# Supplementary Note: Sequential Redesign of a Nanobody Against Regulator of Autolytic Activity

The target was Regulator of autolytic activity from Pseudomonadota, of which the chain shown may be a single domain.

Target sequence: MHKLTNSFPYLLNRVGVRMGELFSRRIEPYGVTLPMYRVMAALSEVPGQRLGDLCVMTTVELSTLSRLIGTMEKMNLVSRSRLEGNARTVAIHLTNEGATLLESLMPIAKHYEDVATSQLSRSAIEALKKTLTDIYNVLDIIEDELPEPTAREKPGKTSRRK

Starting nanobody, numbered sequentially along the chain: QVQLQESGGGLVQAGGSLRLSCAASGTTSILIAMGWYRQAPGKEREFVATIYFTRRTKYADSVKGRFTISRDNAKNTVYLQMNSLKPEDTAVYYCAVATPENPDYAYWGQGTQVTVSS

Modelled complex:
Amino acid sequence: MHKLTNSFPYLLNRVGVRMGELFSRRIEPYGVTLPMYRVMAALSEVPGQRLGDLCVMTTVELSTLSRLIGTMEKMNLVSRSRLEGNARTVAIHLTNEGATLLESLMPIAKHYEDVATSQLSRSAIEALKKTLTDIYNVLDIIEDELPEPTAREKPGKTSRRK
Amino acid sequence: QVQLQESGGGLVQAGGSLRLSCAASGTTSILIAMGWYRQAPGKEREFVATIYFTRRTKYADSVKGRFTISRDNAKNTVYLQMNSLKPEDTAVYYCAVATPENPDYAYWGQGTQVTVSS
């Protein structure tokens, strides 16, 4: 019998929420929220991302992320620019001040991860991270099983095929 | 060691303005927050304003709308623009800073006297 408290969604969510909550409290004196940290870390890893790319990488909901980028731009943590060769595409970059702040925050994040995994060997940690990545990717099978949203039919015309 | 130098205090009539400055030196760490506290004679030191590296600000209720805190991250300098000064603003004003190693204000200046006459 599968129990809630021994299910993957329950266990993964509890770890993620608890680590995030503790980290948020630790970085509050910096004037930084957890979503701001994640945006800065994502842009350090992959510079010049579009808003949609950041949504995927940071797991921040799109409308929230759009407002957050505006706030972070006013704080001089990020900047917007048009991509060379594509004037309609806006890329988001970490500023020098954003990079300096992230440099001070990232060791804290590393320490929290080190504590959380302190009972595991290095090889067990690597295996666990690979396993979580593989689980994430295999969820595409479930997504492929879901029906696609149907397009809205135009009045007086034949419906479009899925 | 972080060293702090306040300036800009003085005597001013009620309704007047002053601008305080505080320059920090002696550290390569970012100053995650810089702030102002004040102490009137016979009273405990009280919070006035804080500005984070991100430029987010917090103010004591007694100074909101009259005081503006700002900072220049390149110069490690914090400013306090004090407008519409009242006699109750009379105090020694202290600059304070927080670092990653000491996120609860551990470094303090010598203070600068602000006196507001009626």
């Amino acid at each position: 019998m599968h129990k809630l408290t021994n299910s993957f969604p329950y266990l993964l969510n509890r770890v993620g929420v608890r680590m995030g909550e503790l980290f948020s409290r630790r970085i509050e004196p910096y004037g930084v929220t957890l979503p701001m940290y994640r945006v800065m870390a994502a842009l350090s890893e992959v510079p010049g991302q579009r808003l949609g790319d950041l949504c995927v990488m940071t797991t921040v909901e799109l409308s929230t992320l759009s407002r957050l980028i505006g706030t972070m731009e006013k704080m001089n943590l990020v900047s917007r620019s048009r991509l060379e060769g594509n004037a309609r595409t806006v890329a988001i970059h970490l500023t020098n001040e954003g990079a300096t702040l992230l440099e001070s925050l990232m060791p804290i994040a590393k320490h929290y991860e080190d504590v959380a995994t302190s009972q595991l060997s290095r090889s067990a940690i690597e295996a666990l991270k690979k396993t979580l990545t593989d689980i994430y990717n295999v969820l595409d099978i479930i997504e492929d099983e879901l029906p696609e949203p149907t397009a809205r039919e135009k009045p007086g015309k034949t419906s479009r095929r899925k | 060691q972080v060293q702090l130098q306040e300036s800009g205090g003085g005597l001013v009539q009620a309704g007047g303005s002053l601008r305080l400055s505080c320059a920090a030196s002696g550290t390569t760490s970012i100053l995650i927050a810089m702030g102002w506290y004040r102490q009137a004679p016979g009273k405990e030191r009280e919070f006035v304003a804080t500005i984070y590296f991100t430029r987010r600000t917090k103010y004591a209720d007694s100074v909101k709308g009259r005081f503006t805190i700002s900072r220049d991250n390149a110069k490690n300098t914090v400013y306090l623009q004090m407008n519409s000064l009242k006699p109750e603003d009379t105090a020694v004003y202290y600059c304070a800073v927080a670092t990653p190693e000491n996120p609860d204000y551990a470094y303090w200046g010598q203070g600068t006297q602000v006196t507001v006459s009626s």

All structures were modelled, and every effect on binding was predicted by scoring those modelled interfaces; nothing was measured.

## Candidate 1: T54V and A106P

The replacements T54V, in CDR2, and A106P, in CDR3, likely left complex formation about unaffected, so the starting design remained the running best. Binder Thr54 had rested against target Met75 and Leu77. Val54 kept both neighbors and also reached target Gly31, while binder Phe53 gained Thr100 and binder Tyr52 lost Tyr30. Position 106 had no steady target contact before or after. The small gains and losses may simply have offset one another.

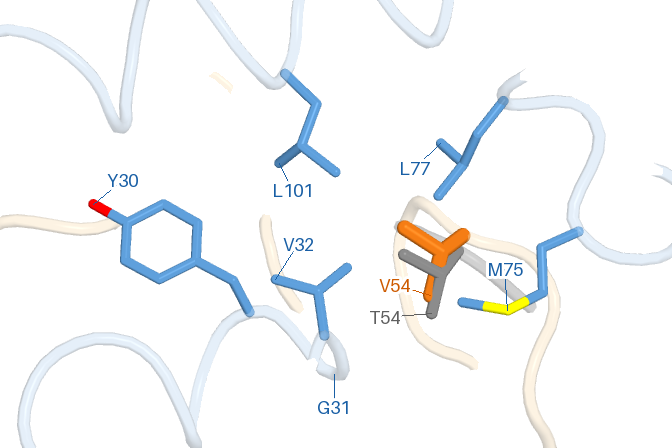
Close-up of T54V near target residues Tyr30, Gly31, Val32, Met75, Leu77 and Leu101, with the old side chain in gray, the new one in orange and the target's residues in blue. Dashes in these pictures mark polar contacts in a single prediction; the discussion ignores those that don't recur across predictions.

## Candidate 2: I32T, T54S and P103Y

The replacements I32T in CDR1, T54S in CDR2 and P103Y in CDR3 were likely, relative to the running best, detrimental to binding the target, and the starting design was kept. In that design, binder Ile32 lay against target Pro29 and Tyr30, Thr54 against Met75 and Leu77, and Pro103 against Pro29. The model could not place the new side chains reliably, so their contacts are unknown. Thr32 is more polar than isoleucine, which may have suited the Pro29 and Tyr30 surface less well, but the three effects cannot be separated.

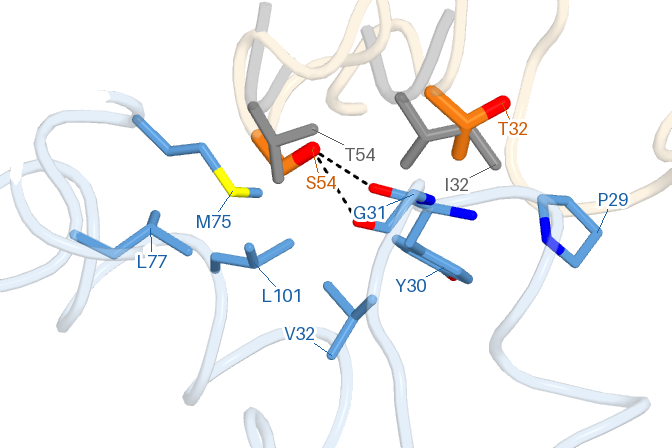
Close-up of I32T and T54S near target residues Pro29, Tyr30, Gly31, Val32, Met75, Leu77 and Leu101.

## Candidate 3: I30L, I32L and A33P

With I30L, I32L and A33P in place, all in CDR1, the binder was predicted to underperform the running best, which stayed as it was. Binder Ile30 had sat against target Leu101 and Ser104, Ile32 against Pro29 and Tyr30, and Ala33 had only a marginal contact with Pro29. None of the three new residues received a dependable placement. Leucine is as nonpolar as isoleucine but differently branched, so a mismatch of shape is possible; the rigid proline at position 33 could equally have been responsible.

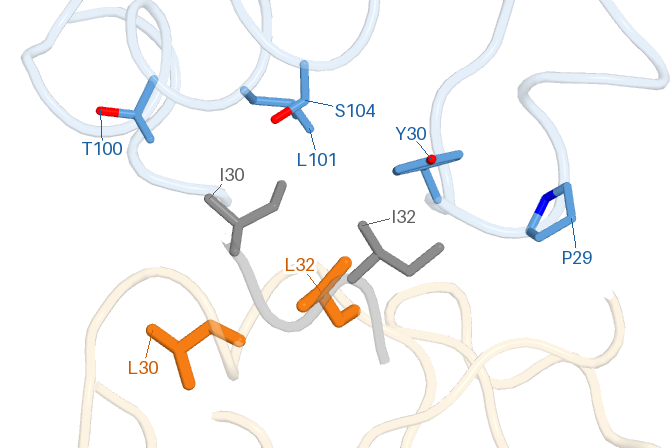
Close-up of I30L and I32L near target residues Pro29, Tyr30, Thr100, Leu101 and Ser104.

## Candidate 4: I30V, Y52G and F53L

Carrying I30V in CDR1 with Y52G and F53L in CDR2, the binder was predicted to bind worse than the running best, and the starting design was retained. Binder Tyr52 had covered target Pro29, Tyr30 and Gly31, Phe53 had met Glu97 and Leu101, and Ile30 had met Leu101 and Ser104. The new contacts could not be modelled with confidence. All three replacements removed side-chain bulk, and Y52G removed a whole aromatic side chain, so lost contact surface is a plausible cause, though no single replacement can be blamed.

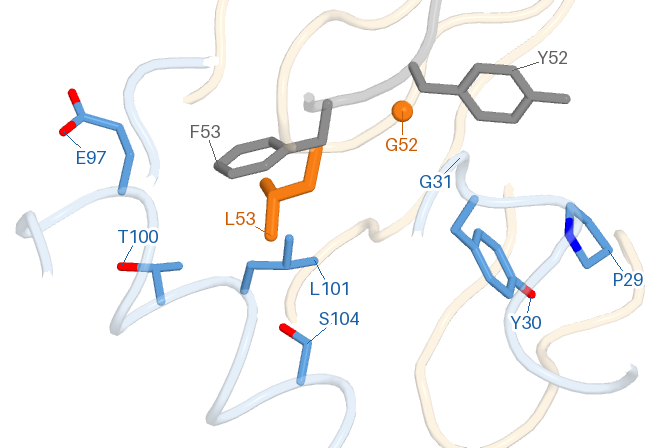
Close-up of Y52G and F53L near target residues Pro29, Tyr30, Gly31, Glu97, Thr100, Leu101 and Ser104.

## Candidate 5: F53L and R55G

Introducing F53L and R55G, two neighboring changes in CDR2, gave a decline in predicted binding, and the starting design was carried on. Binder Phe53 had lain against target Glu97 and Leu101, while binder Arg55 had formed a salt bridge with the same Glu97. The altered loop had no trustworthy placement. Glycine has no charge to offer Glu97, so loss of the salt bridge probably contributed, but this pair leaves the share due to F53L open.

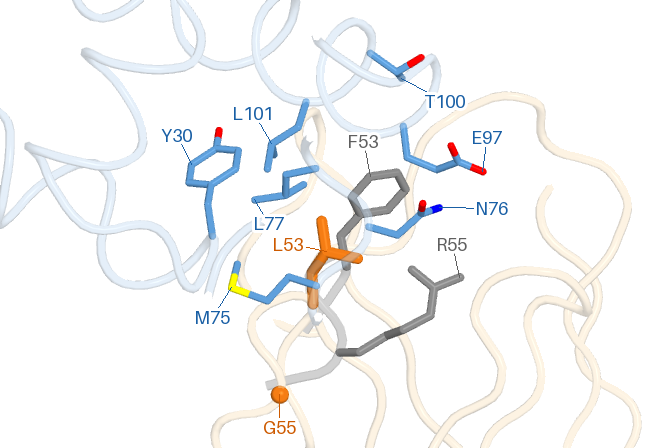
Close-up of F53L and R55G near target residues Tyr30, Met75, Asn76, Leu77, Glu97, Thr100 and Leu101.

## Candidate 6: I32N

The binder with I32N, a single replacement in CDR1, was predicted to bind the target less avidly than the running best, so Ile32 was kept. Ile32 had rested on target Pro29 and Tyr30. Where Asn32 would settle could not be modelled reliably. Because nothing else changed, the decline can be assigned to this position: a polar amide is probably a poor substitute for a nonpolar side chain facing proline and tyrosine.

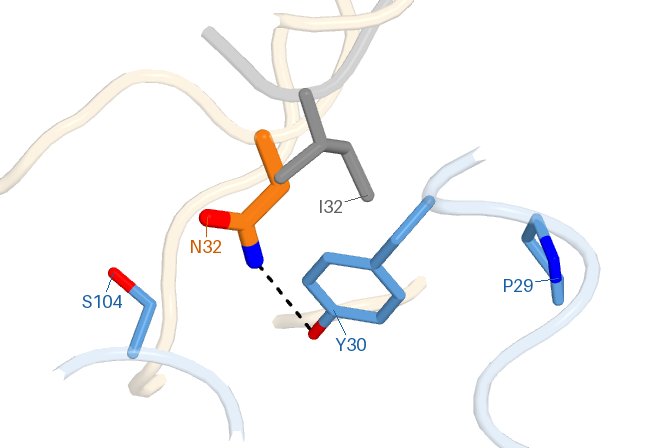
Close-up of I32N near target residues Pro29, Tyr30 and Ser104.

## Candidate 7: I32V, F53N and T54F

The replacements I32V in CDR1 and F53N and T54F in CDR2 likely disfavored complex formation, leaving the starting design in place. Binder Ile32 had touched target Pro29 and Tyr30, Phe53 had touched Glu97 and Leu101, and Thr54 had touched Met75 and Leu77. No new contact could be assigned with confidence. F53N put a polar side chain where an aromatic one had faced Leu101, a likely handicap, but the much larger Phe54 and the shorter Val32 arrived at the same time.

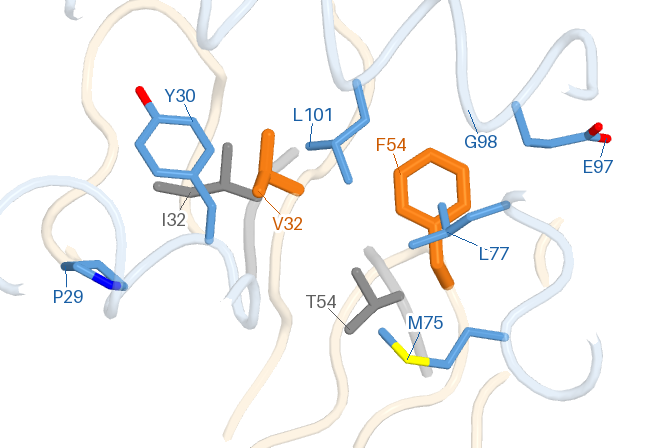
Close-up of I32V and T54F near target residues Pro29, Tyr30, Met75, Leu77, Glu97, Gly98 and Leu101.

## Candidate 8: T54A

The single CDR2 replacement T54A was likely, relative to the running best, beneficial for binding the target, and it was carried forward. Binder Ala54 held on to both of threonine's neighbors, target Met75 and Leu77. Elsewhere, binder Phe53 gained target Thr100, while binder Pro100 in CDR3 lost Tyr30. The hydroxyl of threonine was probably of little use beside two nonpolar side chains, and the smaller alanine gave it up without losing either contact.

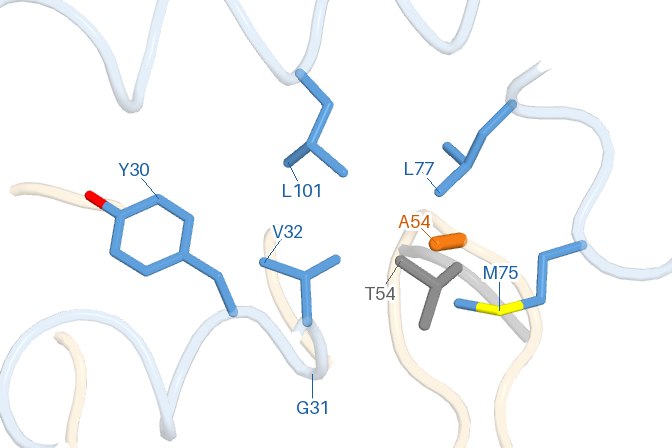
Close-up of T54A near target residues Tyr30, Gly31, Val32, Met75, Leu77 and Leu101.

## Candidate 9: R55G

With R55G in place, now as the only change and on the T54A background, the binder was predicted to underperform the running best by a wide margin, and Arg55 was retained. This CDR2 arginine had formed a salt bridge with target Glu97. The variant had no reliable pose of its own. Removing the positive charge that faced Glu97 most likely accounts for the large drop, and it makes the same replacement a credible contributor to the earlier decline alongside F53L.

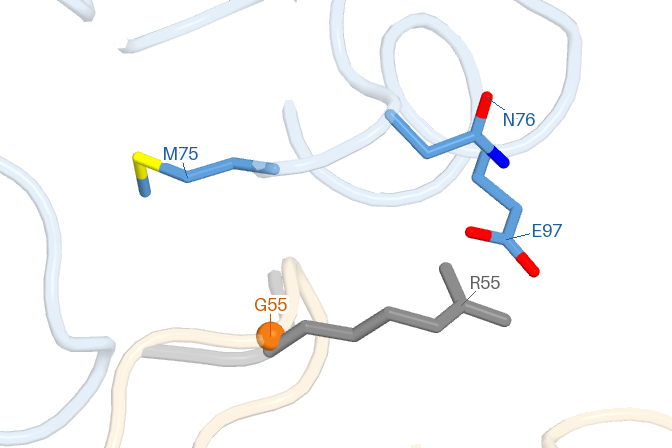
Close-up of R55G, laid onto the earlier design's pose, near target residues Met75, Asn76 and Glu97.

## Candidate 10: F53Y, A54I and P103N

Carrying F53Y and A54I in CDR2 and P103N in CDR3, the binder was predicted to bind far worse than the running best, so none was kept. Binder Phe53 had met target Glu97, Thr100 and Leu101, Ala54 had met Met75 and Leu77, and Pro103 had met Pro29. The replacements could not be placed dependably. Ile54 is nonpolar but considerably bulkier than alanine, so crowding is one possibility; the added polarity at positions 53 and 103 is another.

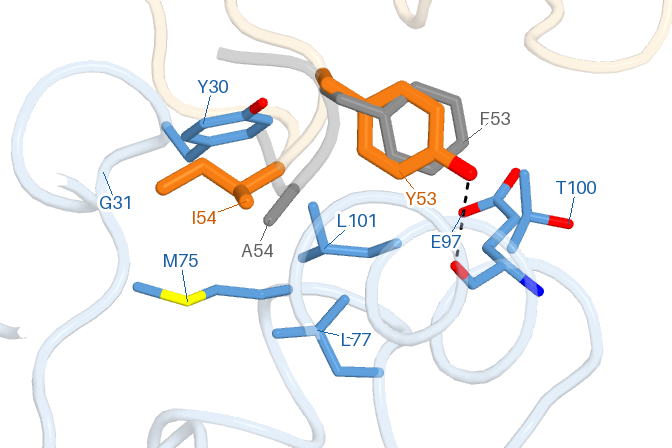
Close-up of F53Y and A54I near target residues Tyr30, Gly31, Met75, Leu77, Glu97, Thr100 and Leu101.

## Candidate 11: A33R, R56Q and D104W

Introducing A33R in CDR1, R56Q in CDR2 and D104W in CDR3 gave an improvement in predicted binding, and all three were carried forward. Binder Ala33 and Asp104 had made no steady target contact. Arg33 formed a side-chain hydrogen bond to the backbone of target Pro29, and Trp104 settled against Arg26 and Pro29. Gln56 preserved what Arg56 had done: a side-chain hydrogen bond to the backbone of Gly31, plus contact with Gly31 and Met75. The gain probably reflects the added contacts, without showing which mattered most.

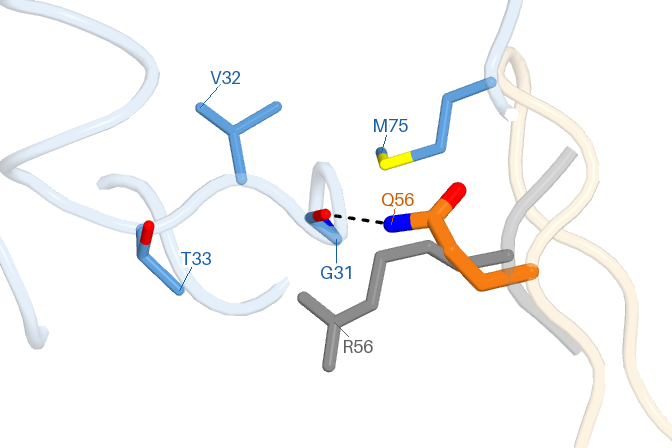
Close-up of R56Q near target residues Gly31, Val32, Thr33 and Met75.

## Candidate 12: A98Y and A106P

The binder with A98Y and A106P, both in CDR3, was predicted to bind the target more avidly than the running best, and both were carried forward. Neither position had a steady target contact before or after the change. The hydrogen bond from binder Arg33 to the backbone of target Pro29 was even lost. The contacts therefore do not explain the gain. An indirect effect on the loop is conceivable, but the model does not demonstrate one.

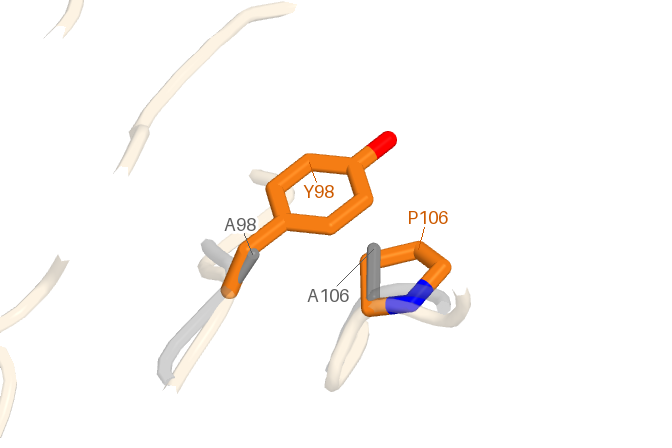
Close-up of A98Y and A106P, with no target residue close enough to be drawn.

## Candidate 13: A54T, Q56I and W104D

The replacements A54T and Q56I in CDR2 and W104D in CDR3 likely disfavored complex formation strongly, and all were dropped. Two of them restored starting residues. Thr54 still met target Met75 and Leu77. Ile56 touched Gly31 and Met75 but lost the hydrogen bond to the backbone of Gly31, which its nonpolar side chain cannot make. Asp104 lost Trp104's contacts with Arg26 and Pro29. The lost interactions fit the large decline, though its division among the three is unknown.

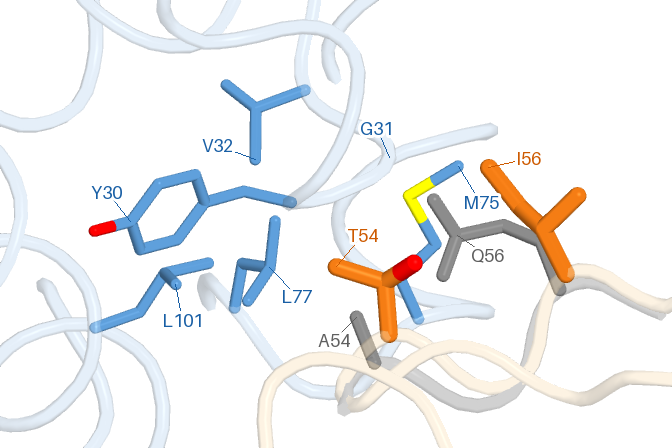
Close-up of A54T and Q56I near target residues Tyr30, Gly31, Val32, Met75, Leu77 and Leu101.

## Candidate 14: P100S

The single CDR3 replacement P100S was likely, relative to the running best, detrimental to binding the target, so Pro100 stayed. Proline had only slight contact with target Arg26, Tyr30 and Ser104, whereas Ser100 made a firmer one with Tyr30. On contacts alone a decline would not be expected, and they leave the result unexplained.

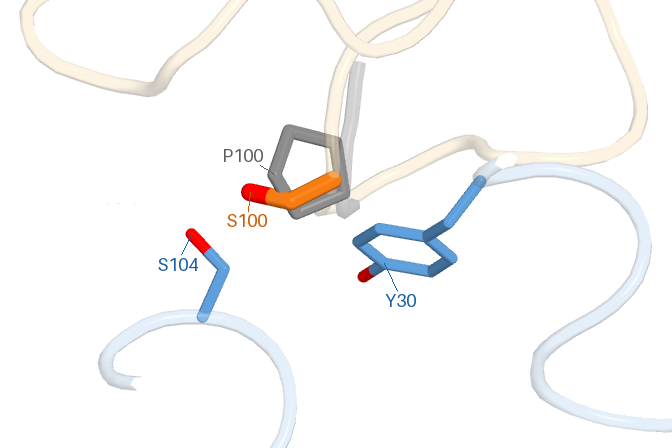
Close-up of P100S near target residues Tyr30 and Ser104.

## Candidate 15: I30F and I32V

With I30F and I32V in place, both in CDR1, the binder was predicted to underperform the running best by a wide margin, and both isoleucines were kept. Binder Ile30 had touched only target Ser104, while Phe30 reached Tyr30, Thr100, Leu101 and Ser104. Val32 kept Tyr30 but lost Pro29, in keeping with its shorter side chain. That loss may have contributed, yet the contact list as a whole does not account for so large a drop.

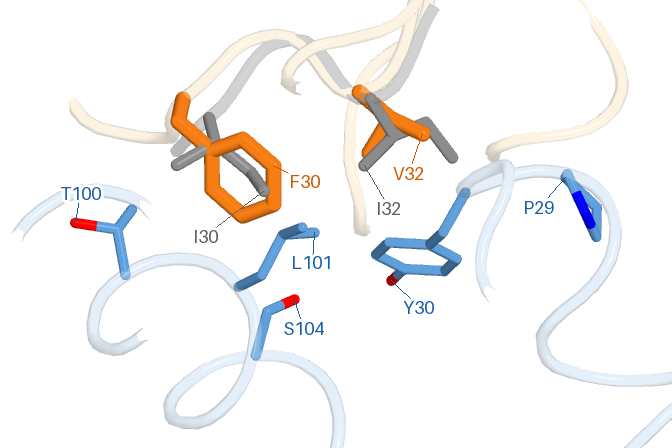
Close-up of I30F and I32V near target residues Pro29, Tyr30, Thr100, Leu101 and Ser104.

## Candidate 16: I30W, I32V and Y52H

Carrying I30W and I32V in CDR1 and Y52H in CDR2, the binder was predicted to bind far worse than the running best, which again stood. Binder Ile30 had met target Ser104, Ile32 had met Pro29 and Tyr30, and Tyr52 had met Pro29, Tyr30 and Gly31. The new side chains had no dependable placement. Tryptophan is much larger than isoleucine and may not have fitted, but the other two changes prevent a firm assignment.

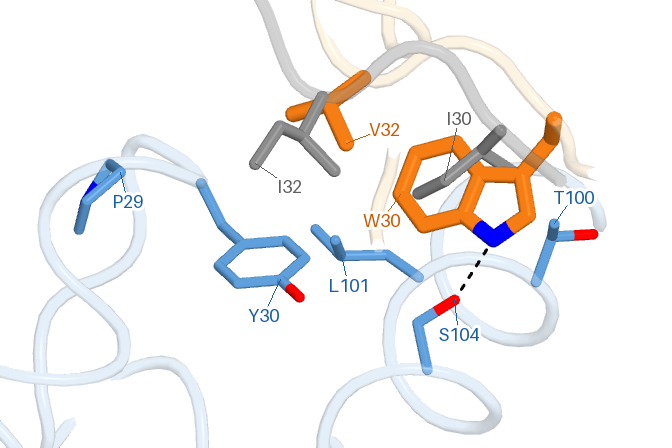
Close-up of I30W and I32V near target residues Pro29, Tyr30, Thr100, Leu101 and Ser104.

## Overall best design

The overall best was the design reached with candidate 12, carrying A33R, T54A, R56Q, A98Y, D104W and A106P. It was predicted to bind far better than the starting nanobody.

Final nanobody sequence: QVQLQESGGGLVQAGGSLRLSCAASGTTSILIRMGWYRQAPGKEREFVATIYFARQTKYADSVKGRFTISRDNAKNTVYLQMNSLKPEDTAVYYCAVYTPENPWYPYWGQGTQVTVSS

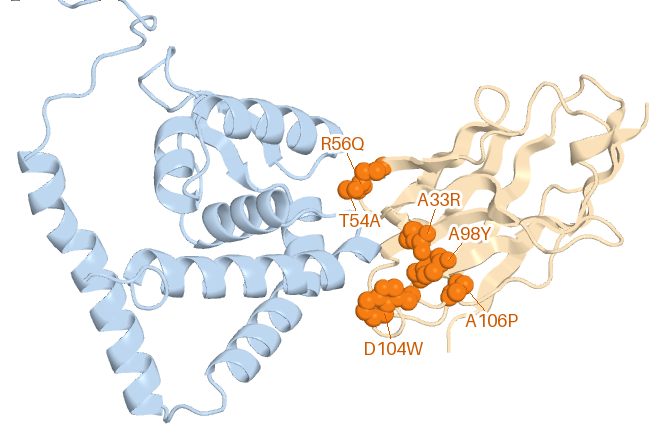
The whole final complex, with the target in pale blue, the binder in pale orange and the side chains that differ from the start as orange spheres.

## What this target wants from a binder

The predictions favored a mostly nonpolar binding surface anchored by one well-placed charge. The clearest requirement was binder Arg55 opposite target Glu97: removing it alone was predicted to be very costly. Binder Asn73, in the framework, also hydrogen-bonded to Glu97 but was never varied.

Facing target Pro29 and Tyr30, isoleucine was favored at position 32. Asparagine alone was predicted to weaken binding, and threonine, leucine and valine appeared only in combinations that declined. Isoleucine at 30, tyrosine at 52, phenylalanine at 53 and proline at 103 are likewise best kept, with less certainty, because they were changed only alongside other residues.

Beside target Met75 and Leu77, position 54 favored a small nonpolar residue. Alanine was predicted to improve on threonine, and valine, paired with A106P, was about level with it; bulkier residues appeared only in declining combinations. At position 56, glutamine offered a hydrogen bond to the backbone of target Gly31 that isoleucine could not. Tryptophan at 104 supplied contact with target Arg26 and Pro29, although its separate value was not isolated.

Contacts were not the whole story. Tyr98 and Pro106 came with a predicted gain without touching the target, and Pro100 was favored over a serine that made the firmer contact. The predictions therefore advise against losing the charge at 55, placing polar groups at 32, or assuming that more contact at position 30 means better binding.